Substitutions in a minibinder against a bacterial nitroreductase family deazaflavin-dependent oxidoreductase

Target sequence: MRLAEKYSFNRIFRFLVLKGLAPGYAVIETTGRKTGQPRQVPVANGLRGDTFWVIAEQGRHADWVRNVEAEPAVRVRVGRRWRRGSAELLPDDDWTARFGSCIPRWNKPFIRALGTDPLTIRIDLDPAPSPEGH

Starting binder sequence: SEREKRRKLLKEMMVLSNEFFKKVAEKIEKEMEKAKKKGGKKAEEALKLLKEAKEALKEKAAEKREIARKFAKKNGLEDEFDDFYKNN

Backbone model:
């Protein structure tokens, strides 16, 4: 997928998520590895306590994953709340163990059918809430 | 059997994606109706984005439908694919 086409689609789909029109999704903000600018992409809502699980269907081919490799500090938005966190790629993790909430229900059969090499990413979120305004 | 597993997987691809995209499209249409009733410049801007979102959703749905079609062809399940989308 070309970068310009990806960002245009992500802008529209992010709008849907933030308006509550794409249930079961969240937004991840990474730092662009080439520009240093924030980049936001929609992902399935894999929040579990203070850990956010993501399955990157295209693995390291996805630009946002490459951004995470260069700068692990991210923000995650679930609902109306942003939380800071640090992302870690887990290439040896069994991504099928994360199938429940980490992949939208409608997309699970596509991932199974395509036989890609998905990559598990664990985001360790800062504890919430912080009463000191962080 | 492998064929039964692939038939079930194809059905899940088609049914679950159709339900999701239809549900999101219905939510977009409801938001568009709200914007039409409200009127004004901000409502017109929201309506433009909602129309673009509806078109982007249609494109994503078509992309997923094509993936399901290729999977059906590869596995000899084209009739099940065709029958599903004739009625949906």

All structures and binding changes here are computed predictions, and none has been measured.

Design 1. Is binding to the target preserved, improved, or reduced following M13F in the starting binder, which serves as the current lead? Prediction: Greatly reduced. M13, in the binder's first helix, lies against target P109, F110 and A113. With phenylalanine there, the binder cannot be placed reliably on the target. A rigid ring may fit poorly where a flexible methionine can adapt to the surface.

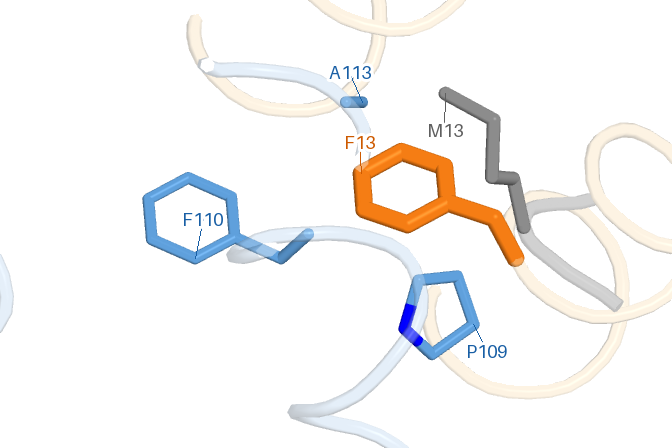
M13F beside target P109, F110 and A113, with the old side chain gray, the new one orange and the target's residues blue. Each close-up shows one of several predicted models, with close polar atoms joined by dashes; the text follows the consensus of the predictions, so the two can differ.

Design 2. Is complex formation with the target favoured or disfavoured by A53K? Prediction: Disfavoured. A53, in the binder's second helix, meets target L16, and the lysine variant has no dependable bound arrangement. A long, charged side chain probably suits this nonpolar contact less well than a methyl group does. The starting binder remains the current lead.

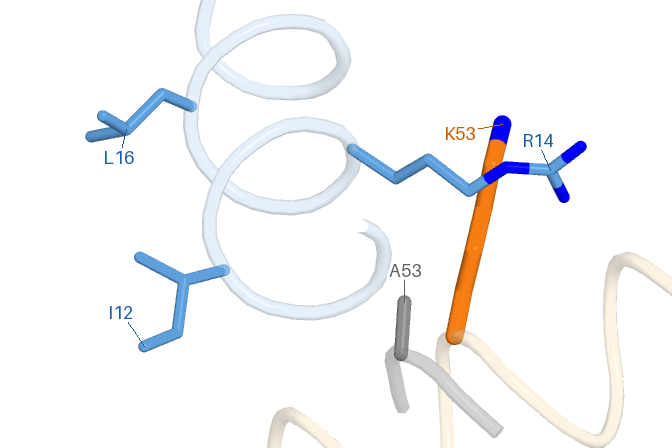
A53K with target I12, R14 and L16.

Design 3. Is the L16I variant worth pursuing for binding? Prediction: No, it binds worse. Binder L16, in the first helix, spans target R105, W106 and P109, whereas isoleucine reaches only W106. Binder I28 also loses touch with target L16. The two side chains are equally large, so the likely difficulty is shape, since isoleucine branches right next to the backbone.

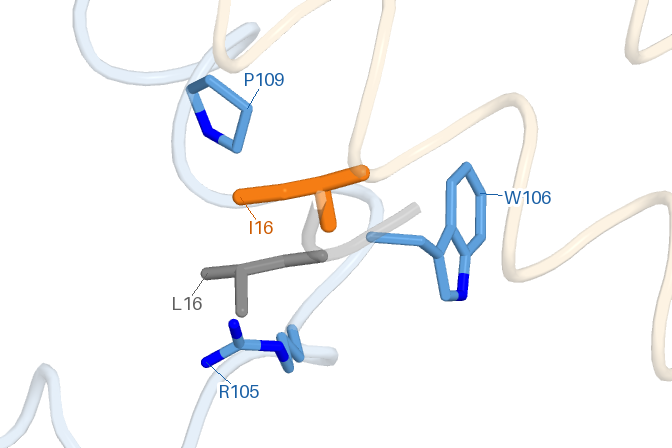
L16I with target R105, W106 and P109.

Design 4. With I28V, is binding to the target tightened or loosened? Prediction: Tightened, by the look of it. Binder I28, in the first helix, rests on target L16, while the shorter valine only grazes target L16 and L21. The new contacts appear elsewhere: binder F20 meets target F13, binder L57 meets target L16, and binder I67 meets target L114. Trimming one side chain may let both helices settle more fully against the target. This design becomes the current lead.

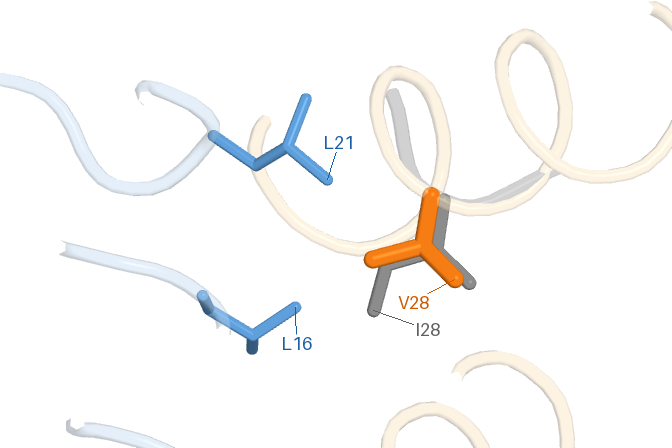
I28V with target L16 and L21.

Design 5. Is binding to the target preserved, improved, or reduced following E12R/L50M/A56I? Prediction: Reduced. In the first helix, binder R12 keeps the contact with target P109 but forfeits the salt bridge that E12 makes with target R112. In the second, M50 touches target F15 as the leucine does, and position 56 shifts from target I12 to F9. Reversing the charge beside an arginine is a plausible cause, but the three substitutions are not tested separately.

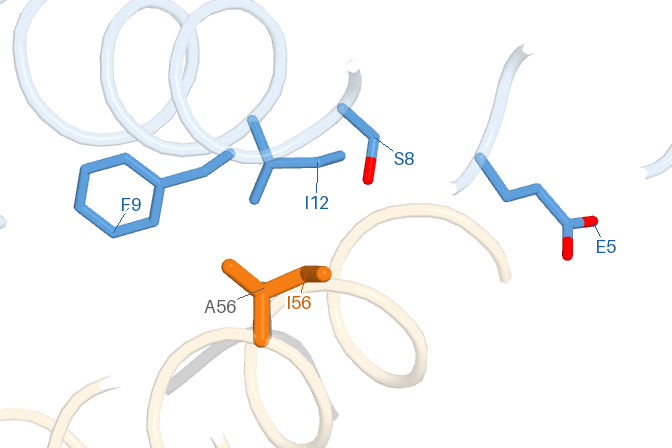
A56I, one of the substitutions in this design, with target E5, S8, F9 and I12.

Design 6. Is complex formation with the target favoured or disfavoured by K8E? Prediction: Neither; formation is essentially unaffected. Position 8 of the binder's first helix has no consistent contact with the target as either lysine or glutamate, which probably explains why it tolerates a charge reversal. The current lead keeps K8.

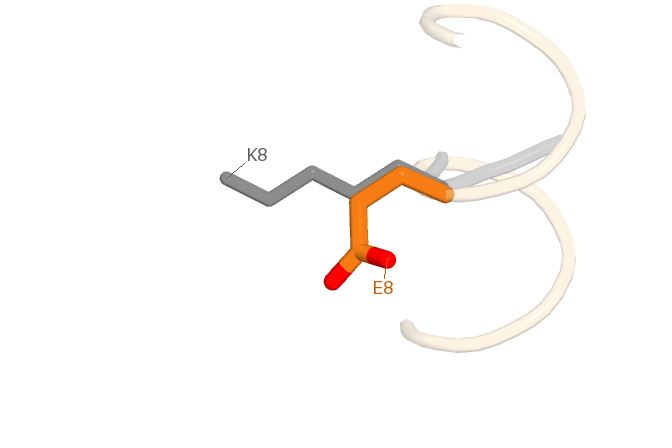
K8E, with no target residue near enough to be drawn.

Design 7. Is the V15S variant worth pursuing for binding? Prediction: Not for binding; it is about the same. Neither valine nor serine at this first-helix position engages the target steadily, so the small polar side chain has no evident contact to lose or gain.

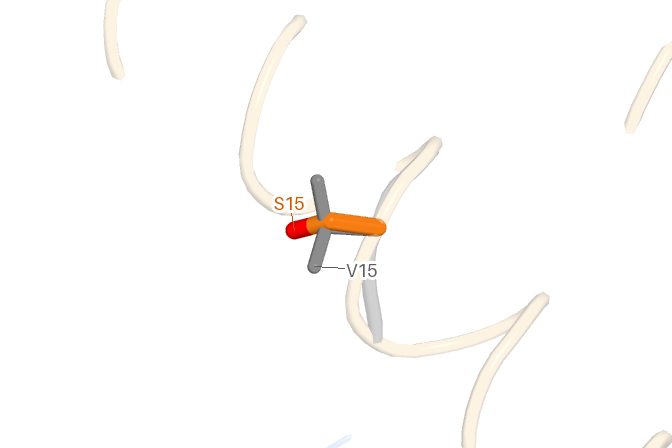
V15S, with no target residue close enough to appear.

Design 8. With A46L, is binding to the target tightened or loosened? Prediction: Tightened, it appears. Binder A46, in the second helix, makes no lasting contact, but leucine reaches target F15 and K19. Its nonpolar surface suits both an aromatic ring and the hydrocarbon stem of a lysine, and it probably extends the patch that binder L49 and L50 form over F15. A46L joins I28V in the current lead.

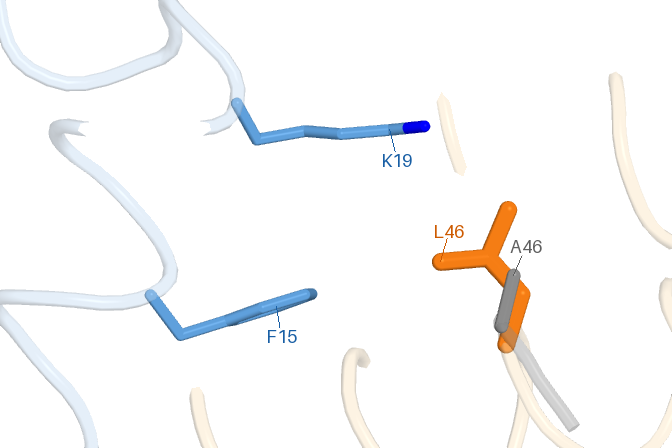
A46L with target F15 and K19.

Design 9. Is binding to the target preserved, improved, or reduced following F20Y? Prediction: Improved. Binder F20, in the first helix, sits against target F13, Y25 and W106. Tyrosine retains these aromatic neighbours, adds contact with target P23 and forms a hydrogen bond to that residue's backbone. Binder S17 also comes into contact with W106. The gain plausibly comes from a hydroxyl that finds a partner without disturbing the ring's contacts. The current lead is now I28V/A46L/F20Y.

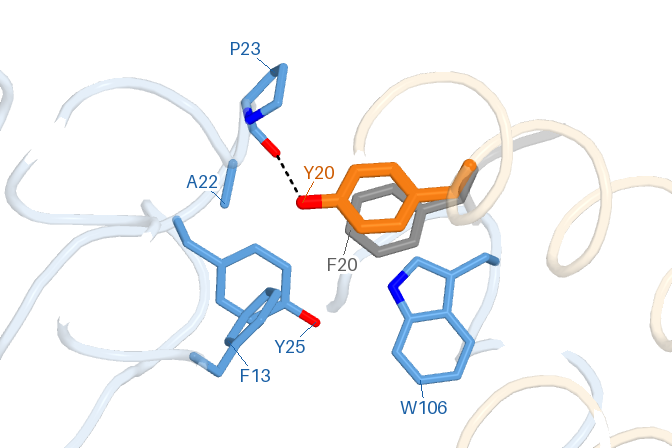
F20Y with target F13, A22, P23, Y25 and W106.

Design 10. Is complex formation with the target favoured or disfavoured by L9M? Prediction: Neither, to any clear extent. Binder L9, early in the first helix, touches target P109, R112 and A113. Methionine keeps P109 and R112, but both it and binder M13 end up out of contact with A113. Those particular contacts seem dispensable, and the current lead stays as it is.

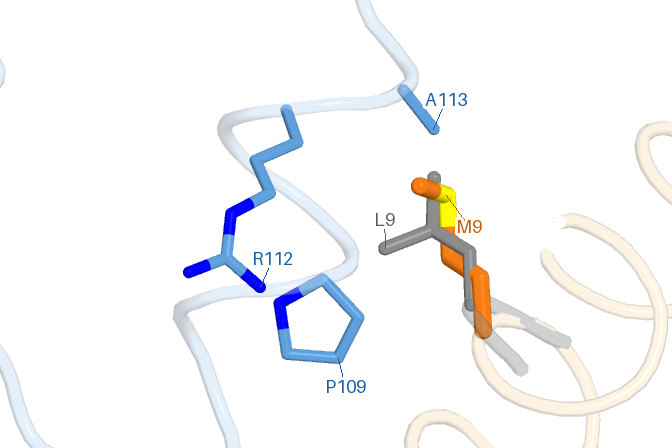
L9M with target P109, R112 and A113.

Design 11. Is the L16E variant worth pursuing for binding? Prediction: Not for binding; it is essentially unchanged. In the current lead, binder L16 lies against target R105 and W106, and glutamate does the same, with no salt bridge evident. Elsewhere, binder E63 meets target M1 and binder M13 leaves target A113. Like leucine, glutamate is unbranched next to the backbone. Together with design 3, made on an earlier lead, this suggests that shape matters more here than a wholly nonpolar side chain. The leucine stays.

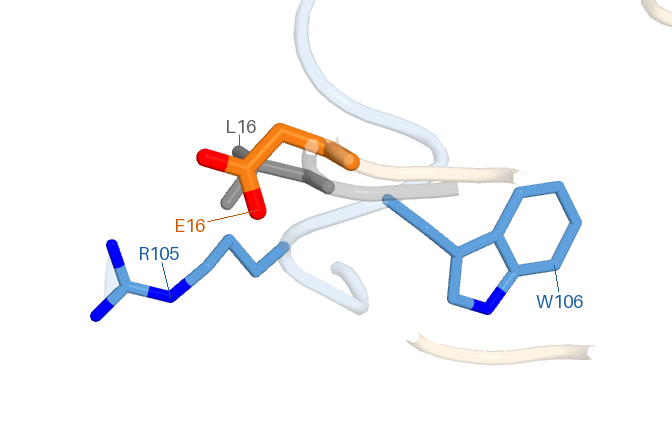
L16E with target R105 and W106.

Design 12. With K27L, is binding to the target tightened or loosened? Prediction: Seemingly neither. Binder K27, in the first helix, lies along L21 and P23 in a target loop, and leucine touches the same residues. The lysine's hydrocarbon stem may already supply the nonpolar surface this loop can use, and it stays in the current lead.

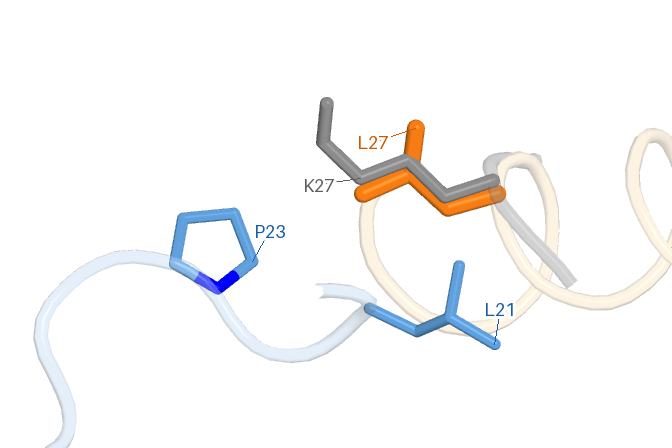
K27L with target L21 and P23.

Design 13. Is binding to the target preserved, improved, or reduced following F21L/K27W/K64Y? Prediction: Greatly reduced. In the current lead, binder F21 in the first helix touches target W106, K27 touches target L21 and P23, and K64 in the second helix touches target W106 and F110. The variant yields no trustworthy complex, so its contacts cannot be read. Losing a ring beside W106 or crowding the interface with new rings could be responsible, but no single substitution can be blamed.

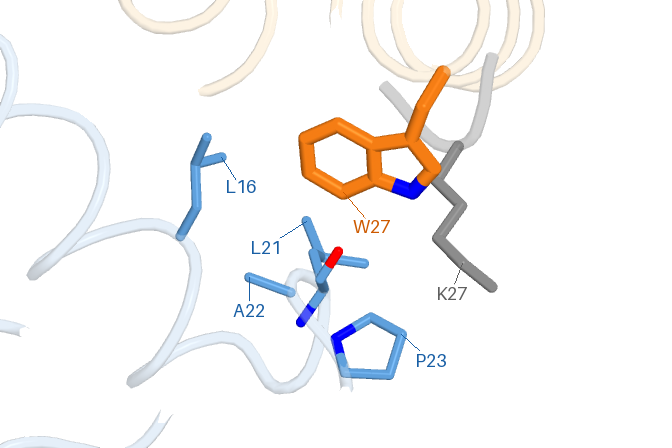
K27W, one of the substitutions in this design, with target L16, L21, A22 and P23.

Design 14. Is complex formation with the target favoured or disfavoured by M13F, this time made in the I28V/A46L/F20Y lead? Prediction: Disfavoured, though less severely than in design 1. The methionine's contacts with target P109, F110 and A113 give way to ring contacts with W106 and F110. Binder F71 gains target F110, but binder L9 loses R112 and A113, and binder F21 loses W106. The ring appears to displace its neighbours, which supports the idea that methionine fits this space better.

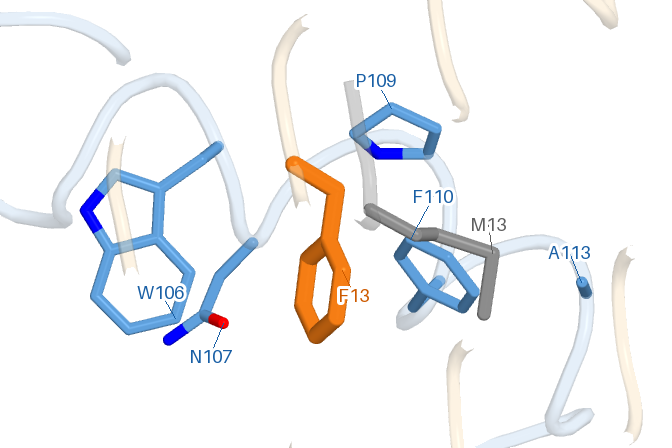
M13F with target W106, N107, P109, F110 and A113.

Design 15. Is the L9Y/L49V/I67F variant worth pursuing for binding? Prediction: Not for binding; little changes. Binder Y9 keeps only target R112 from the leucine's contacts, and binder M13 loses target A113. In the second helix, V49 still touches target F15, while F67 adds A113 to the isoleucine's contacts with target F110 and L114. Gains and losses may cancel, or each may be minor. None of these substitutions is carried forward.

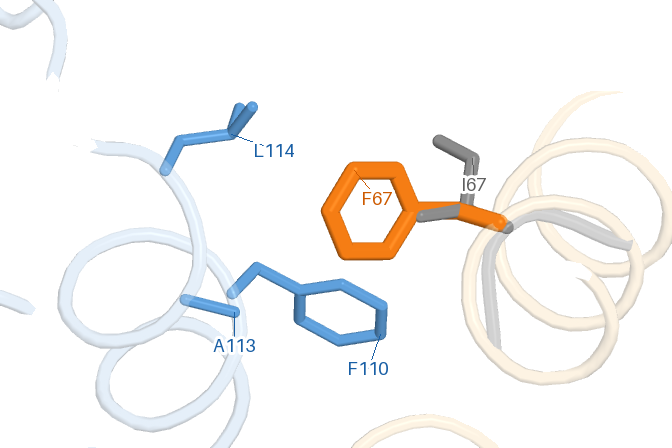
I67F, one of the substitutions in this design, with target F110, A113 and L114.

Design 16. With V24I/K64N/F71L, is binding to the target tightened or loosened? Prediction: Apparently neither. Binder V24, in the first helix, only skims target L16, L21, A22 and P23, whereas isoleucine makes firmer contact with target F13 and A22. In the second helix, N64 keeps target F110 but not W106, and L71 scarcely reaches target A113, on which F71 rests. Binder S17 also loses W106. Closer contact in one place may offset looser contact in others, and the current lead is retained.

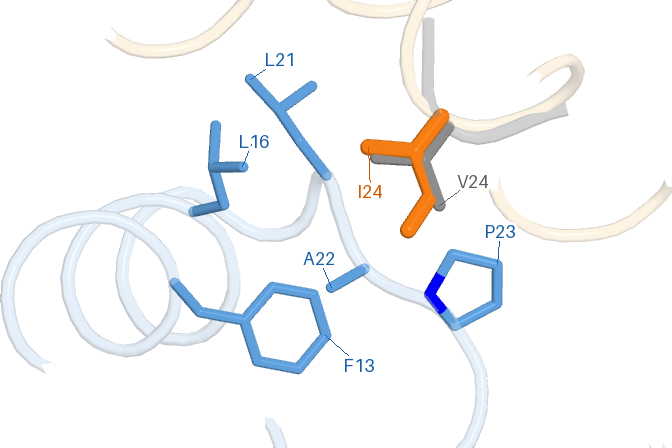
V24I, one of the substitutions in this design, with target F13, L16, L21, A22 and P23.

Design 17. Is binding to the target preserved, improved, or reduced following K64H? Prediction: Preserved. Histidine lies against target W106 and F110, just as the binder's lysine does. A full positive charge thus seems unnecessary beside these rings, though histidine offers no advantage and is not adopted.

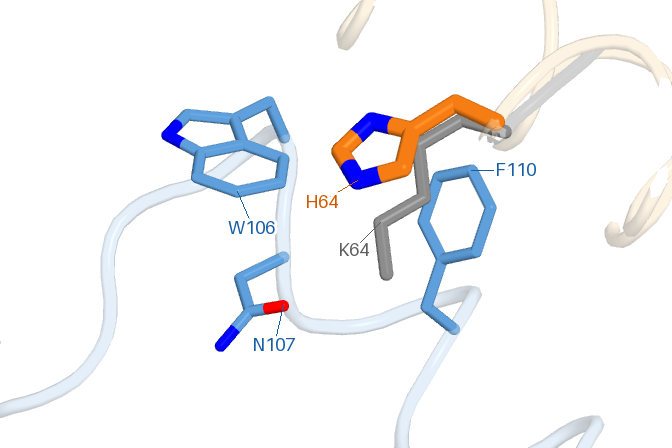
K64H with target W106, N107 and F110.

Design 18. Is complex formation with the target favoured or disfavoured by L9E/L49K/K64V? Prediction: Favoured. Binder E9 keeps target A113 but gives up P109 and R112, K49 takes over the leucine's contact with target F15, and V64 keeps target F110 but not W106. Binder E12 regains the salt bridge to target R112 that it has in the starting design, while binder M13 loses target A113 and binder A56 loses target F9. The salt bridge may help, as may extra negative charge near R112, but the contacts do not fully explain the gain and no substitution can be credited alone. All three enter the current lead.

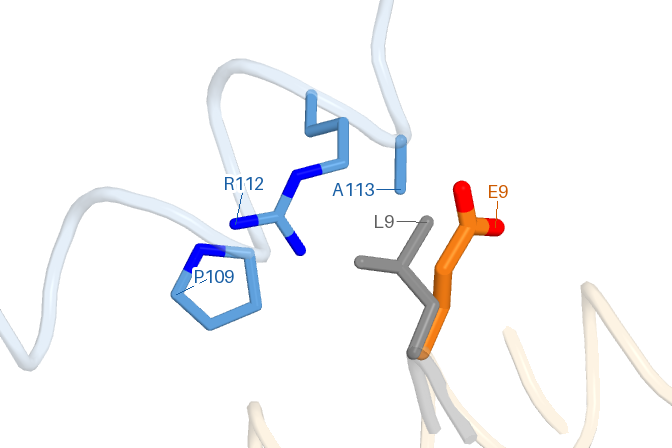
L9E, one of the substitutions in this design, with target P109, R112 and A113.

The best design overall is design 18, which carries L9E/F20Y/I28V/A46L/L49K/K64V. It is predicted to bind far better than the starting binder, and its interface is modelled with confidence.

Final binder sequence: SEREKRRKELKEMMVLSNEYFKKVAEKVEKEMEKAKKKGGKKAEELLKKLKEAKEALKEKAAEVREIARKFAKKNGLEDEFDDFYKNN

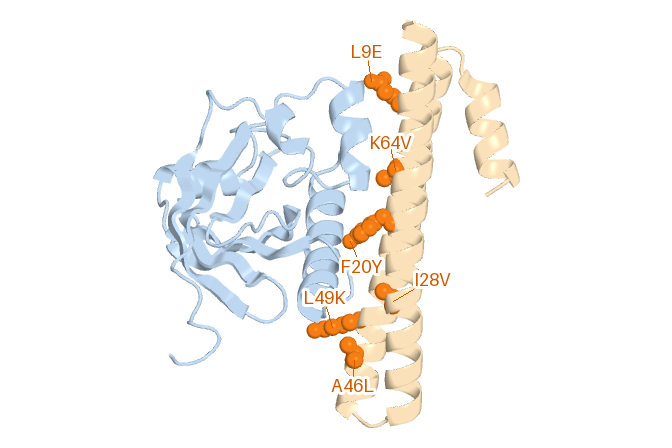
The whole final complex, with the target pale blue, the binder pale orange and the side chains that differ from the start as orange spheres.

The predictions favour a binder that covers two largely nonpolar helical stretches of this target and the loop at L21 to P23. The stretch from target R105 to L114 is met by binder M13, L16, S17, F21, V64, I67 and F71. Position 13 does better with flexible methionine than with phenylalanine, and position 16 with a side chain that is unbranched next to the backbone. Tyrosine is favoured at binder position 20, where it can lie among target F13, Y25 and W106 and hydrogen-bond to the backbone of P23.

Along the stretch from target F9 to K19, the predictions favour leucine at binder position 46, reaching F15 and K19 alongside K49 and L50, and alanine over lysine at position 53, against target L16. Nearby, position 28 does better with valine than with the larger isoleucine. In the final model, binder E12 and E52 pair with target R112 and R11, although neither salt bridge is tested alone, and binder E63 sits near the like-charged target E5. Binder positions 8 and 15 tolerate the changes tried, and positions 9 and 64 accept several kinds of side chain.

The substitutions to avoid, on these predictions, are M13F, L16I and A53K, along with the combinations E12R/L50M/A56I and F21L/K27W/K64Y. Added bulk appears to pay where it reaches uncovered target surface, as at position 46, and to be risky where a smaller side chain already fits, as at positions 13 and 53.